Interviewer: A tyrosine juts from a helix at this site on a bacterial rubrerythrin diiron-binding domain-containing protein.

The target sequence is: MENKNDDVLELMRSYELLLKDLYALFALKISEEKEFWLKLSEEENKHAYWLEVLGANMQKQNISLNGDDRFNLPLMKSSISHIQESLEDFKKVEISLFDALTFASDMENSMIEKKFFEVFYGINDDFDRVMKLLKEETIAHSQRIEEKLKKCSTC

The starting 90-residue minibinder is: MSRKEIFEKMLERADEIADEYDLDKSDLRQAALLAFLPLNSELPRGSEEGTKKLAKLVEKKVEKLEKIAKEKKEKGEDFDLDSIEEVVEN

Backbone model:
């Protein structure tokens, strides 16, 4: 029986929801860039919904990713714990725009570097369609954050 | 018409709707993709009848997508998560 804590799509969804919360917190704490952060937060909320719909779709097709060594569960769980701990820390302090952008860039690039979107390529056409879209969106997020970092050279 | 062709046509319609109502193509494509998934998974594969029913249901989703897009244009609003959920779930 599959352990829900080891459910690949639920772990990916949790990561997206943590980014949503992170960006909502940054919007609250960094008011000069409030709309920039709120837009990113909304987009991560959409990504979480995509993974919810995909998960239901794959369950209806009786497709399980459980037990596939291609997905590094410990790495994903560690990444989730890192964001969770960082969120709690960020609640307690003032956050510079530079530090927020740097952390956000690291979190978005981490998903790409860990190849979460590509590890199961070819398993299911519907899965591939959603993963391609998620990868494209993550790359776009990274680019928007990095462009703002370049303009923030003195912040 | 194959299921792949039905999906590709749905995406073309999403692009046309986004252009017509001055909305983000990415948002309309997302709604189309997410609406397609449950329909595609629930209908029998390898049958002409299943494929024809899929095409009819996709047409209904495209009509819903266009209705919501028109409403958002008229209100000057973006095609948001609630819009996507409405297409997918209703």
């Amino acid at each position: 029986m599959e352990n829900k804590n080891d459910d690949v799509l639920e772990l990916m969804r949790s990561y997206e929801l943590l980014l949503k919360d992170l960006y909502a917190l940054f919007a609250l704490k960094i008011s000069e860039e409030k709309e920039f952060w709120l837009k990113l937060s909304e987009e991560e909320n959409k990504h979480a919904y995509w993974l919810e719909v995909l998960g239901a779709n794959m369950q209806k097709q009786n497709i399980s990713l459980n037990g596939d060594d291609r997905f590094n569960l410990p790495l994903m769980k560690s990444s989730i714990s890192h964001i969770q701990e960082s969120l709690e820390d960020f609640k307690k302090v003032e956050i510079s725009l530079f530090d927020a952008l740097t952390f956000a860039s690291d979190m978005e690039n981490s998903m790409i570097e860990k190849k979460f979107f590509e590890v199961f390529y070819g398993i299911n056409d519907d899965f591939d369609r959603v993963m391609k879209l998620l990868k494209e969106e993550t790359i776009a997020h990274s680019q928007r954050i990095e462009e703002k970092l370049k303009k923030c050279s003195t912040c | 018409m194959s299921r792949k062709e039905i999906f590709e046509k749905m995406l073309e319609r999403a692009d046309e709707i986004a252009d017509e109502y001055d909305l983000d193509k990415s948002d309309l494509r997302q709604a189309a993709l997410l609406a397609f998934l449950p329909l595609n998974s629930e209908l029998p594969r390898g049958s002409e009848e299943g494929t024809k029913k899929l095409a009819k249901l996709v047409e209904k989703k495209v009509e819903k997508l266009e209705k919501i897009a028109k409403e958002k244009k008229e209100k000057g609003e973006d095609f948001d998560l609630d819009s996507i959920e409405e297409v997918v779930e209703n």

How do they meet?

Designer: That tyrosine, target Tyr49, lies against binder helix 4, while helix 2 crosses target Trp50 and Val53. Every structure and outcome here is computed rather than measured.

Interviewer: Is binding increased, decreased or unchanged by L37H?

Designer: Greatly decreased, in the prediction. Binder Leu37, on helix 2, rests against target Asp126, whereas the histidine design has no reliable placement. A polar ring may suit this spot less than leucine.

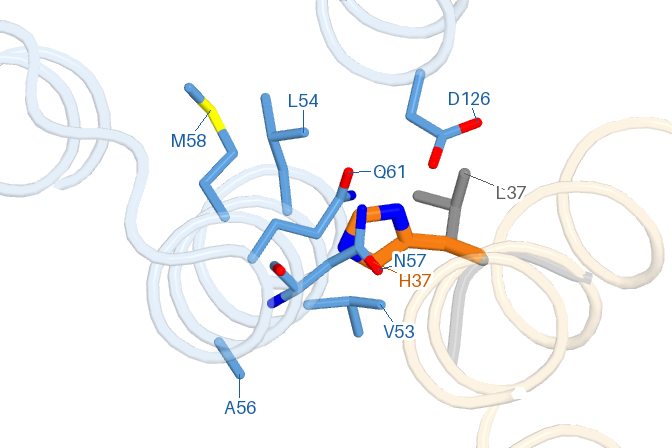
L37H is overlaid on the earlier pose, with the old side chain gray, the new orange, and target residues including Leu54, Asn57 and Asp126 blue. The close-ups each come from a single predicted structure, whose polar contacts are dashed; the description keeps to bonds found in a majority of the models.

Interviewer: Suppose L34F and D80P are introduced. What happens?

Designer: Predicted binding weakens sharply, with no dependable pose. Binder Leu34 nestles among target Tyr49, Trp50 and Val53, while loop residue Asp80 grazes target Glu42 and Lys46. Phenylalanine may crowd that patch, or proline may distort the loop.

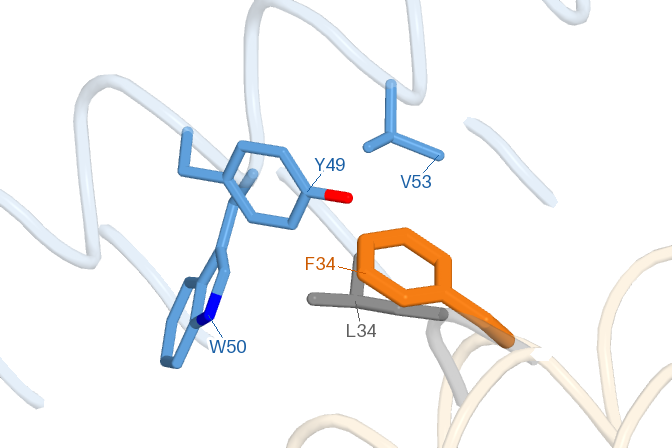
L34F is shown with target Tyr49, Trp50 and Val53.

Interviewer: Does E42S with D80F hurt or help?

Designer: Neither, as modelled, so the start remains the running best. Binder Glu42, on helix 2, gives up its salt bridge to target Lys60, and Phe80 only skims the target, as aspartate does. Neither position seems decisive.

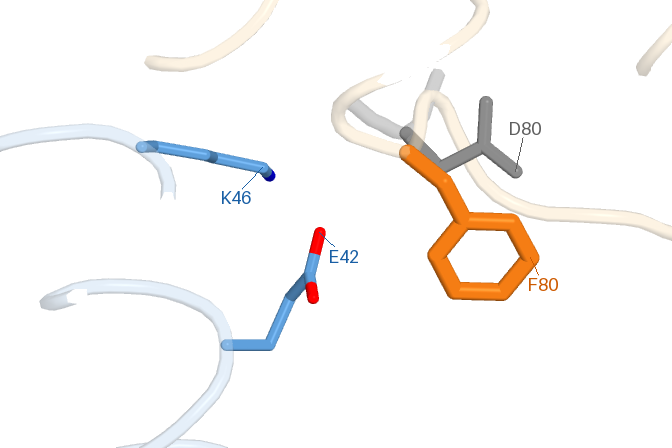
D80F is shown with target Glu42 and Lys46.

Interviewer: Should E85K be avoided?

Designer: No, it greatly boosts predicted binding and gives a new running best. Both side chains lean from helix 4 onto target Tyr49, so the contacts don't explain the gain. Removing a negative charge may suit this acidic target.

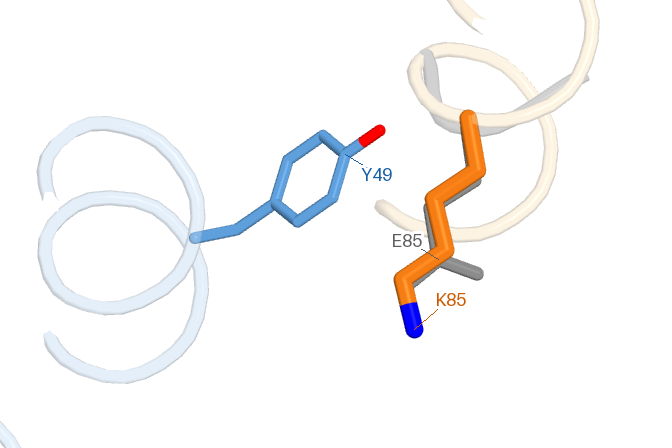
E85K is shown with target Tyr49.

Interviewer: Do F7L and I84M leave affinity intact?

Designer: Predicted affinity actually increases, and both carry forward. On helix 1, Leu7 keeps phenylalanine's contact with target Arg129. On helix 4, Met84 retains target Tyr49 but loses Lys46, and binder Gln30 loses its hydrogen bond to target Trp50. These contacts don't explain the gain, and neither edit earns sole credit.

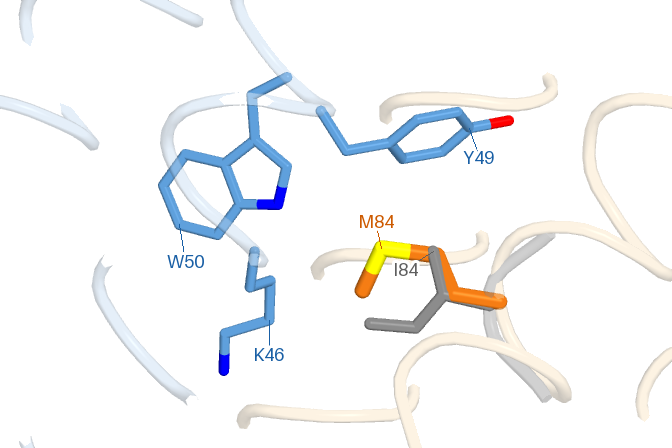
I84M is shown with target Lys46, Tyr49 and Trp50.

Interviewer: How would you classify binding after L81E and M84Y?

Designer: Predicted to be greatly decreased. Binder Leu81, on helix 4, lies against target Asn45, Lys46 and Tyr49; glutamate offers only a hydrogen bond to Asn45. Binder Tyr84 hydrogen-bonds to target Lys46 instead of covering Tyr49. The new bonds probably cannot replace that nonpolar contact.

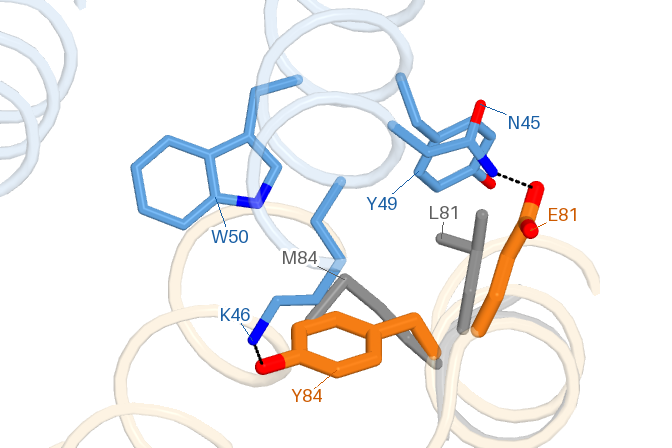
M84Y and L81E are shown with target Asn45, Lys46, Tyr49 and Trp50.

Interviewer: What would happen with S41D and L81V?

Designer: Binding is expected to weaken greatly. On helix 2, Asp41 hydrogen-bonds to target Gln61 in place of serine's partner, Asn57. Binder Val81 keeps target Lys46 and Tyr49 but loses Asn45, and binder Val88 leaves Tyr49. Despite added hydrogen bonds elsewhere, the shorter side chain or extra negative charge may be costly.

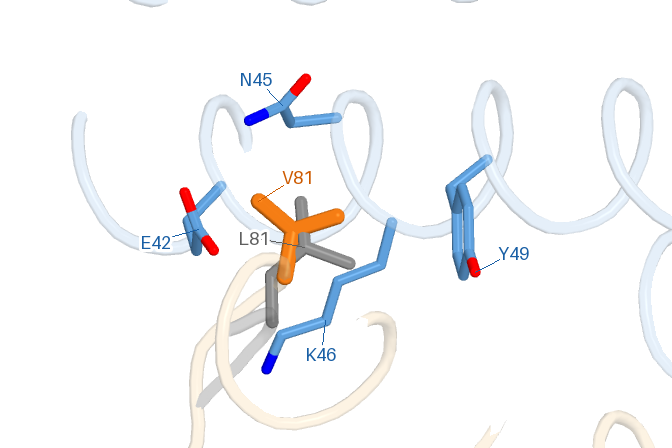
L81V is shown with target Glu42, Asn45, Lys46 and Tyr49.

Interviewer: Say whether L7E with E89F hurts or helps.

Designer: It hurts predicted binding. Binder Glu7 turns leucine's contact with target Arg129 into a salt bridge, but Phe89, on helix 4, forfeits glutamate's hydrogen bond to target Tyr49. Binder Val88 and Asn40 also release target Tyr49 and Asp126, respectively. Those losses may outweigh the bridge.

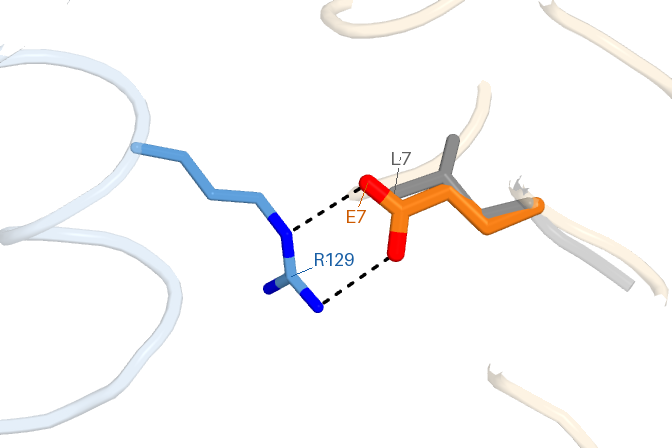
L7E is shown with target Arg129.

Interviewer: Should P38K be avoided?

Designer: No, modelled binding improves, making this the running best. Binder Pro38 brushes target Asn57, and lysine finds no lasting partner. However, the backbone of binder Leu37 now hydrogen-bonds to Asn57, while binder Ser41 trades its Asn57 hydrogen bond and Gln61 contact for packing against target Asn57 and Lys60. Removing proline may let helix 2 settle better.

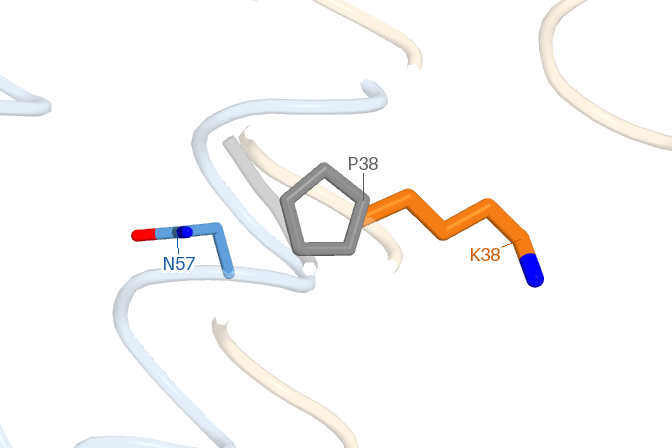
P38K is shown with target Asn57.

Interviewer: Is affinity intact after V88G and E89A?

Designer: No, computed affinity drops. Binder Val88 and Glu89 both touch target Tyr49, the latter also through a hydrogen bond, and neither small replacement holds on. New contacts with target Trp50 and Lys46 elsewhere apparently don't compensate.

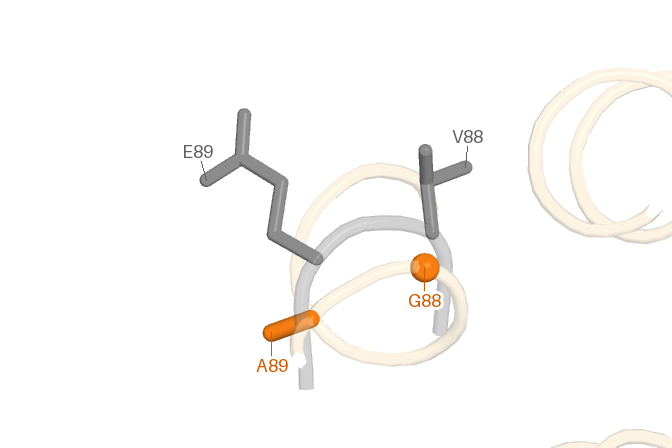
E89A and V88G are shown with the old binder overlaid on the new pose and no target residue near enough to draw.

Interviewer: Classify the effect of L33A with M84I.

Designer: Predicted binding is increased, and this design becomes the running best. On helix 2, Leu33 touches target Arg129, whereas alanine meets Val130. Restored Ile84 reaches target Lys46 as well as Tyr49. Binder Glu8 gains a salt bridge to Arg129 and Leu11 meets target Leu133, although binder Leu37 and Ser41 lose contacts. Alanine may let helix 1 approach, but the edits' contributions can't be separated.

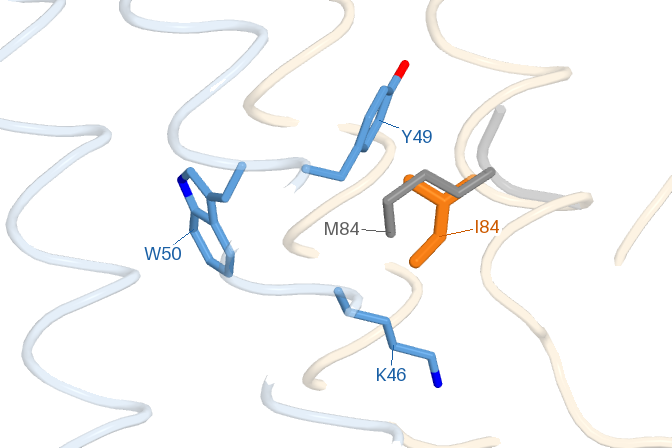
M84I is shown with target Lys46, Tyr49 and Trp50.

Interviewer: Suppose R29K is introduced. What follows?

Designer: Little change is predicted, so it isn't kept. Binder Arg29, on helix 2, sits near the similarly charged target Arg129, while lysine makes no persistent contact. Any repulsion relieved seems minor.

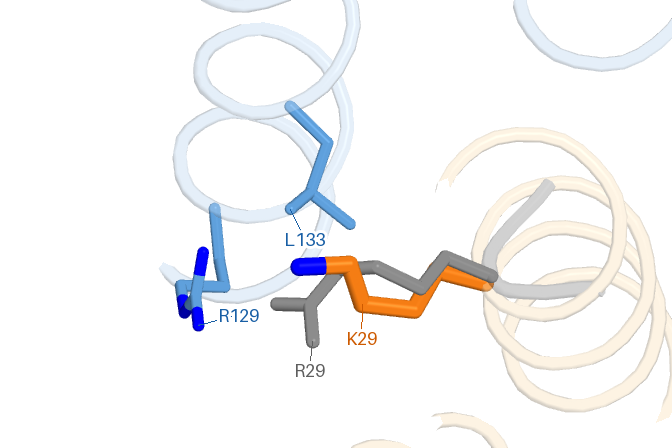
R29K is shown with target Arg129 and Leu133.

Interviewer: Do F79Q and L81S help or hurt?

Designer: They hurt predicted binding badly. The binder's loop loses the backbone hydrogen bond from Phe79 to target Lys46. Binder Ser81 scarcely reaches Lys46 and, along with Val88, loses target Tyr49. Every design replacing Leu81 fares far worse, suggesting its size and greasiness matter, though each carries a second edit.

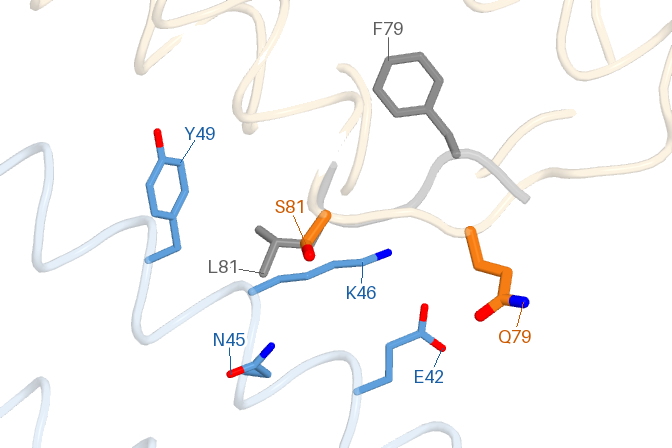
L81S and F79Q are shown with target Glu42, Asn45, Lys46 and Tyr49.

Interviewer: Should S26R with K85L be avoided?

Designer: Yes, predicted binding drops steeply, and no trustworthy pose emerges. In the running best, Ser26 on helix 2 hydrogen-bonds to target Glu137, and binder Lys85 lies against target Tyr49. Arginine may be too bulky despite its complementary charge, though leucine could also be responsible.

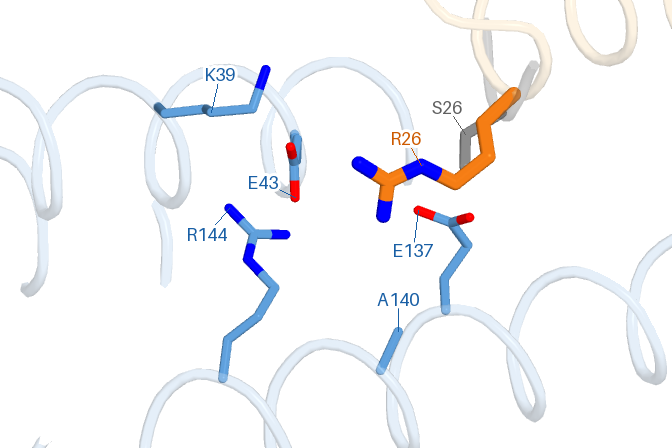
S26R is shown with target residues including Glu43, Glu137 and Arg144.

Interviewer: Does K85H leave affinity intact?

Designer: Yes, predicted affinity holds, and lysine stays. Histidine also rests on target Tyr49, which fits the idea that shedding glutamate's charge matters more than having lysine itself.

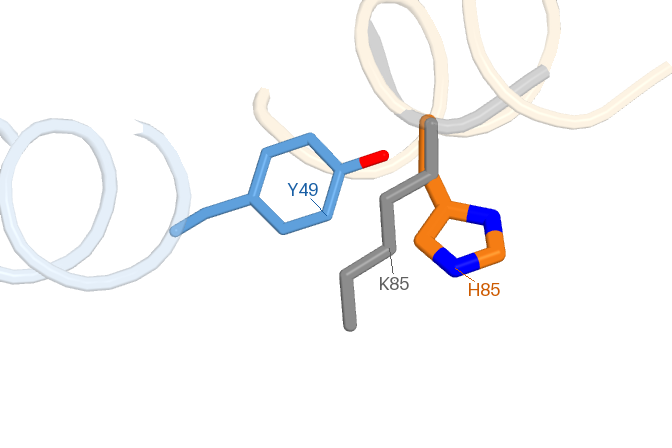
K85H is shown with target Tyr49.

Interviewer: Is binding increased, decreased or unchanged with Q30L and E89M?

Designer: Greatly decreased, as modelled. On helix 2, Leu30 still touches target Lys46 and Trp50 but cannot make glutamine's hydrogen bond to the Lys46 backbone. Binder Met89 loses glutamate's bond to target Tyr49 and hardly reaches it. Either lost bond could matter.

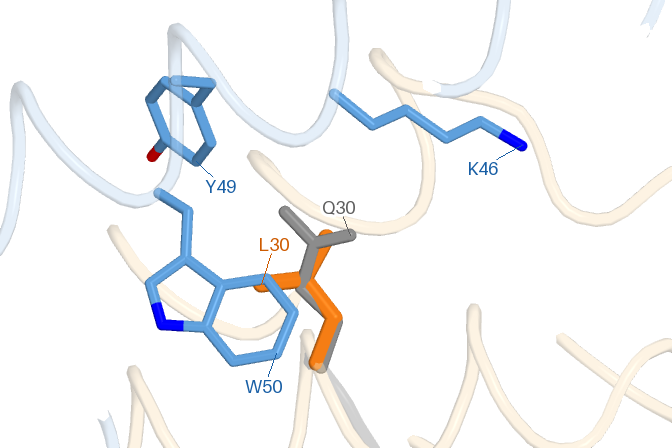
Q30L is shown with target Lys46, Tyr49 and Trp50.

Interviewer: Which design is best overall?

Designer: The one carrying F7L, L33A, P38K and E85K, with position 84 back at isoleucine. It is predicted to bind far better than the start, with a confidently modelled interface.

Its sequence is: MSRKEILEKMLERADEIADEYDLDKSDLRQAAALAFLKLNSELPRGSEEGTKKLAKLVEKKVEKLEKIAKEKKEKGEDFDLDSIKEVVEN

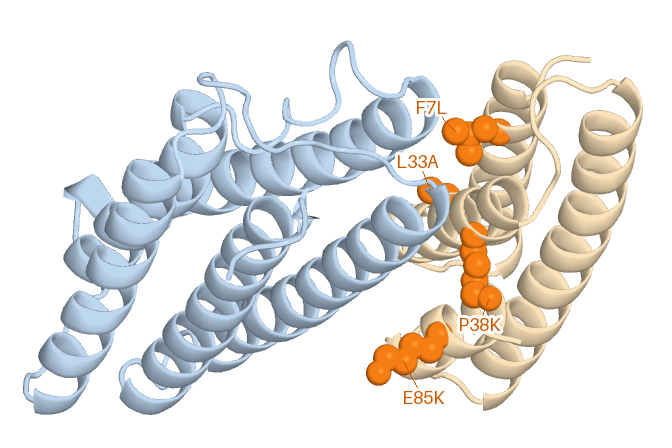
The final complex shows the target in pale blue and the binder in pale orange, with side chains that differ from the start as orange spheres.

Interviewer: What does this target want from a binder?

Designer: The predictions favor surrounding target Tyr49 with nonpolar binder residues Leu81, Ile84 and Val88, a hydrogen-bonding Glu89, and lysine or histidine at 85. On binder helix 2, they favor Leu34 against target Tyr49, Trp50 and Val53, and Leu37 against target Leu54 and Phe127. Polar Ser26 and Gln30 supply the binder's hydrogen bonds to target Glu137 and Lys46, and a small residue fits at 33.

They disfavor binder glutamate at 85, histidine at 37 and proline at 38. Paired edits also caution, less conclusively, against added bulk at 26 or 34, smaller or polar side chains at 81, glycine at 88, and nonpolar replacements at 30 or 89.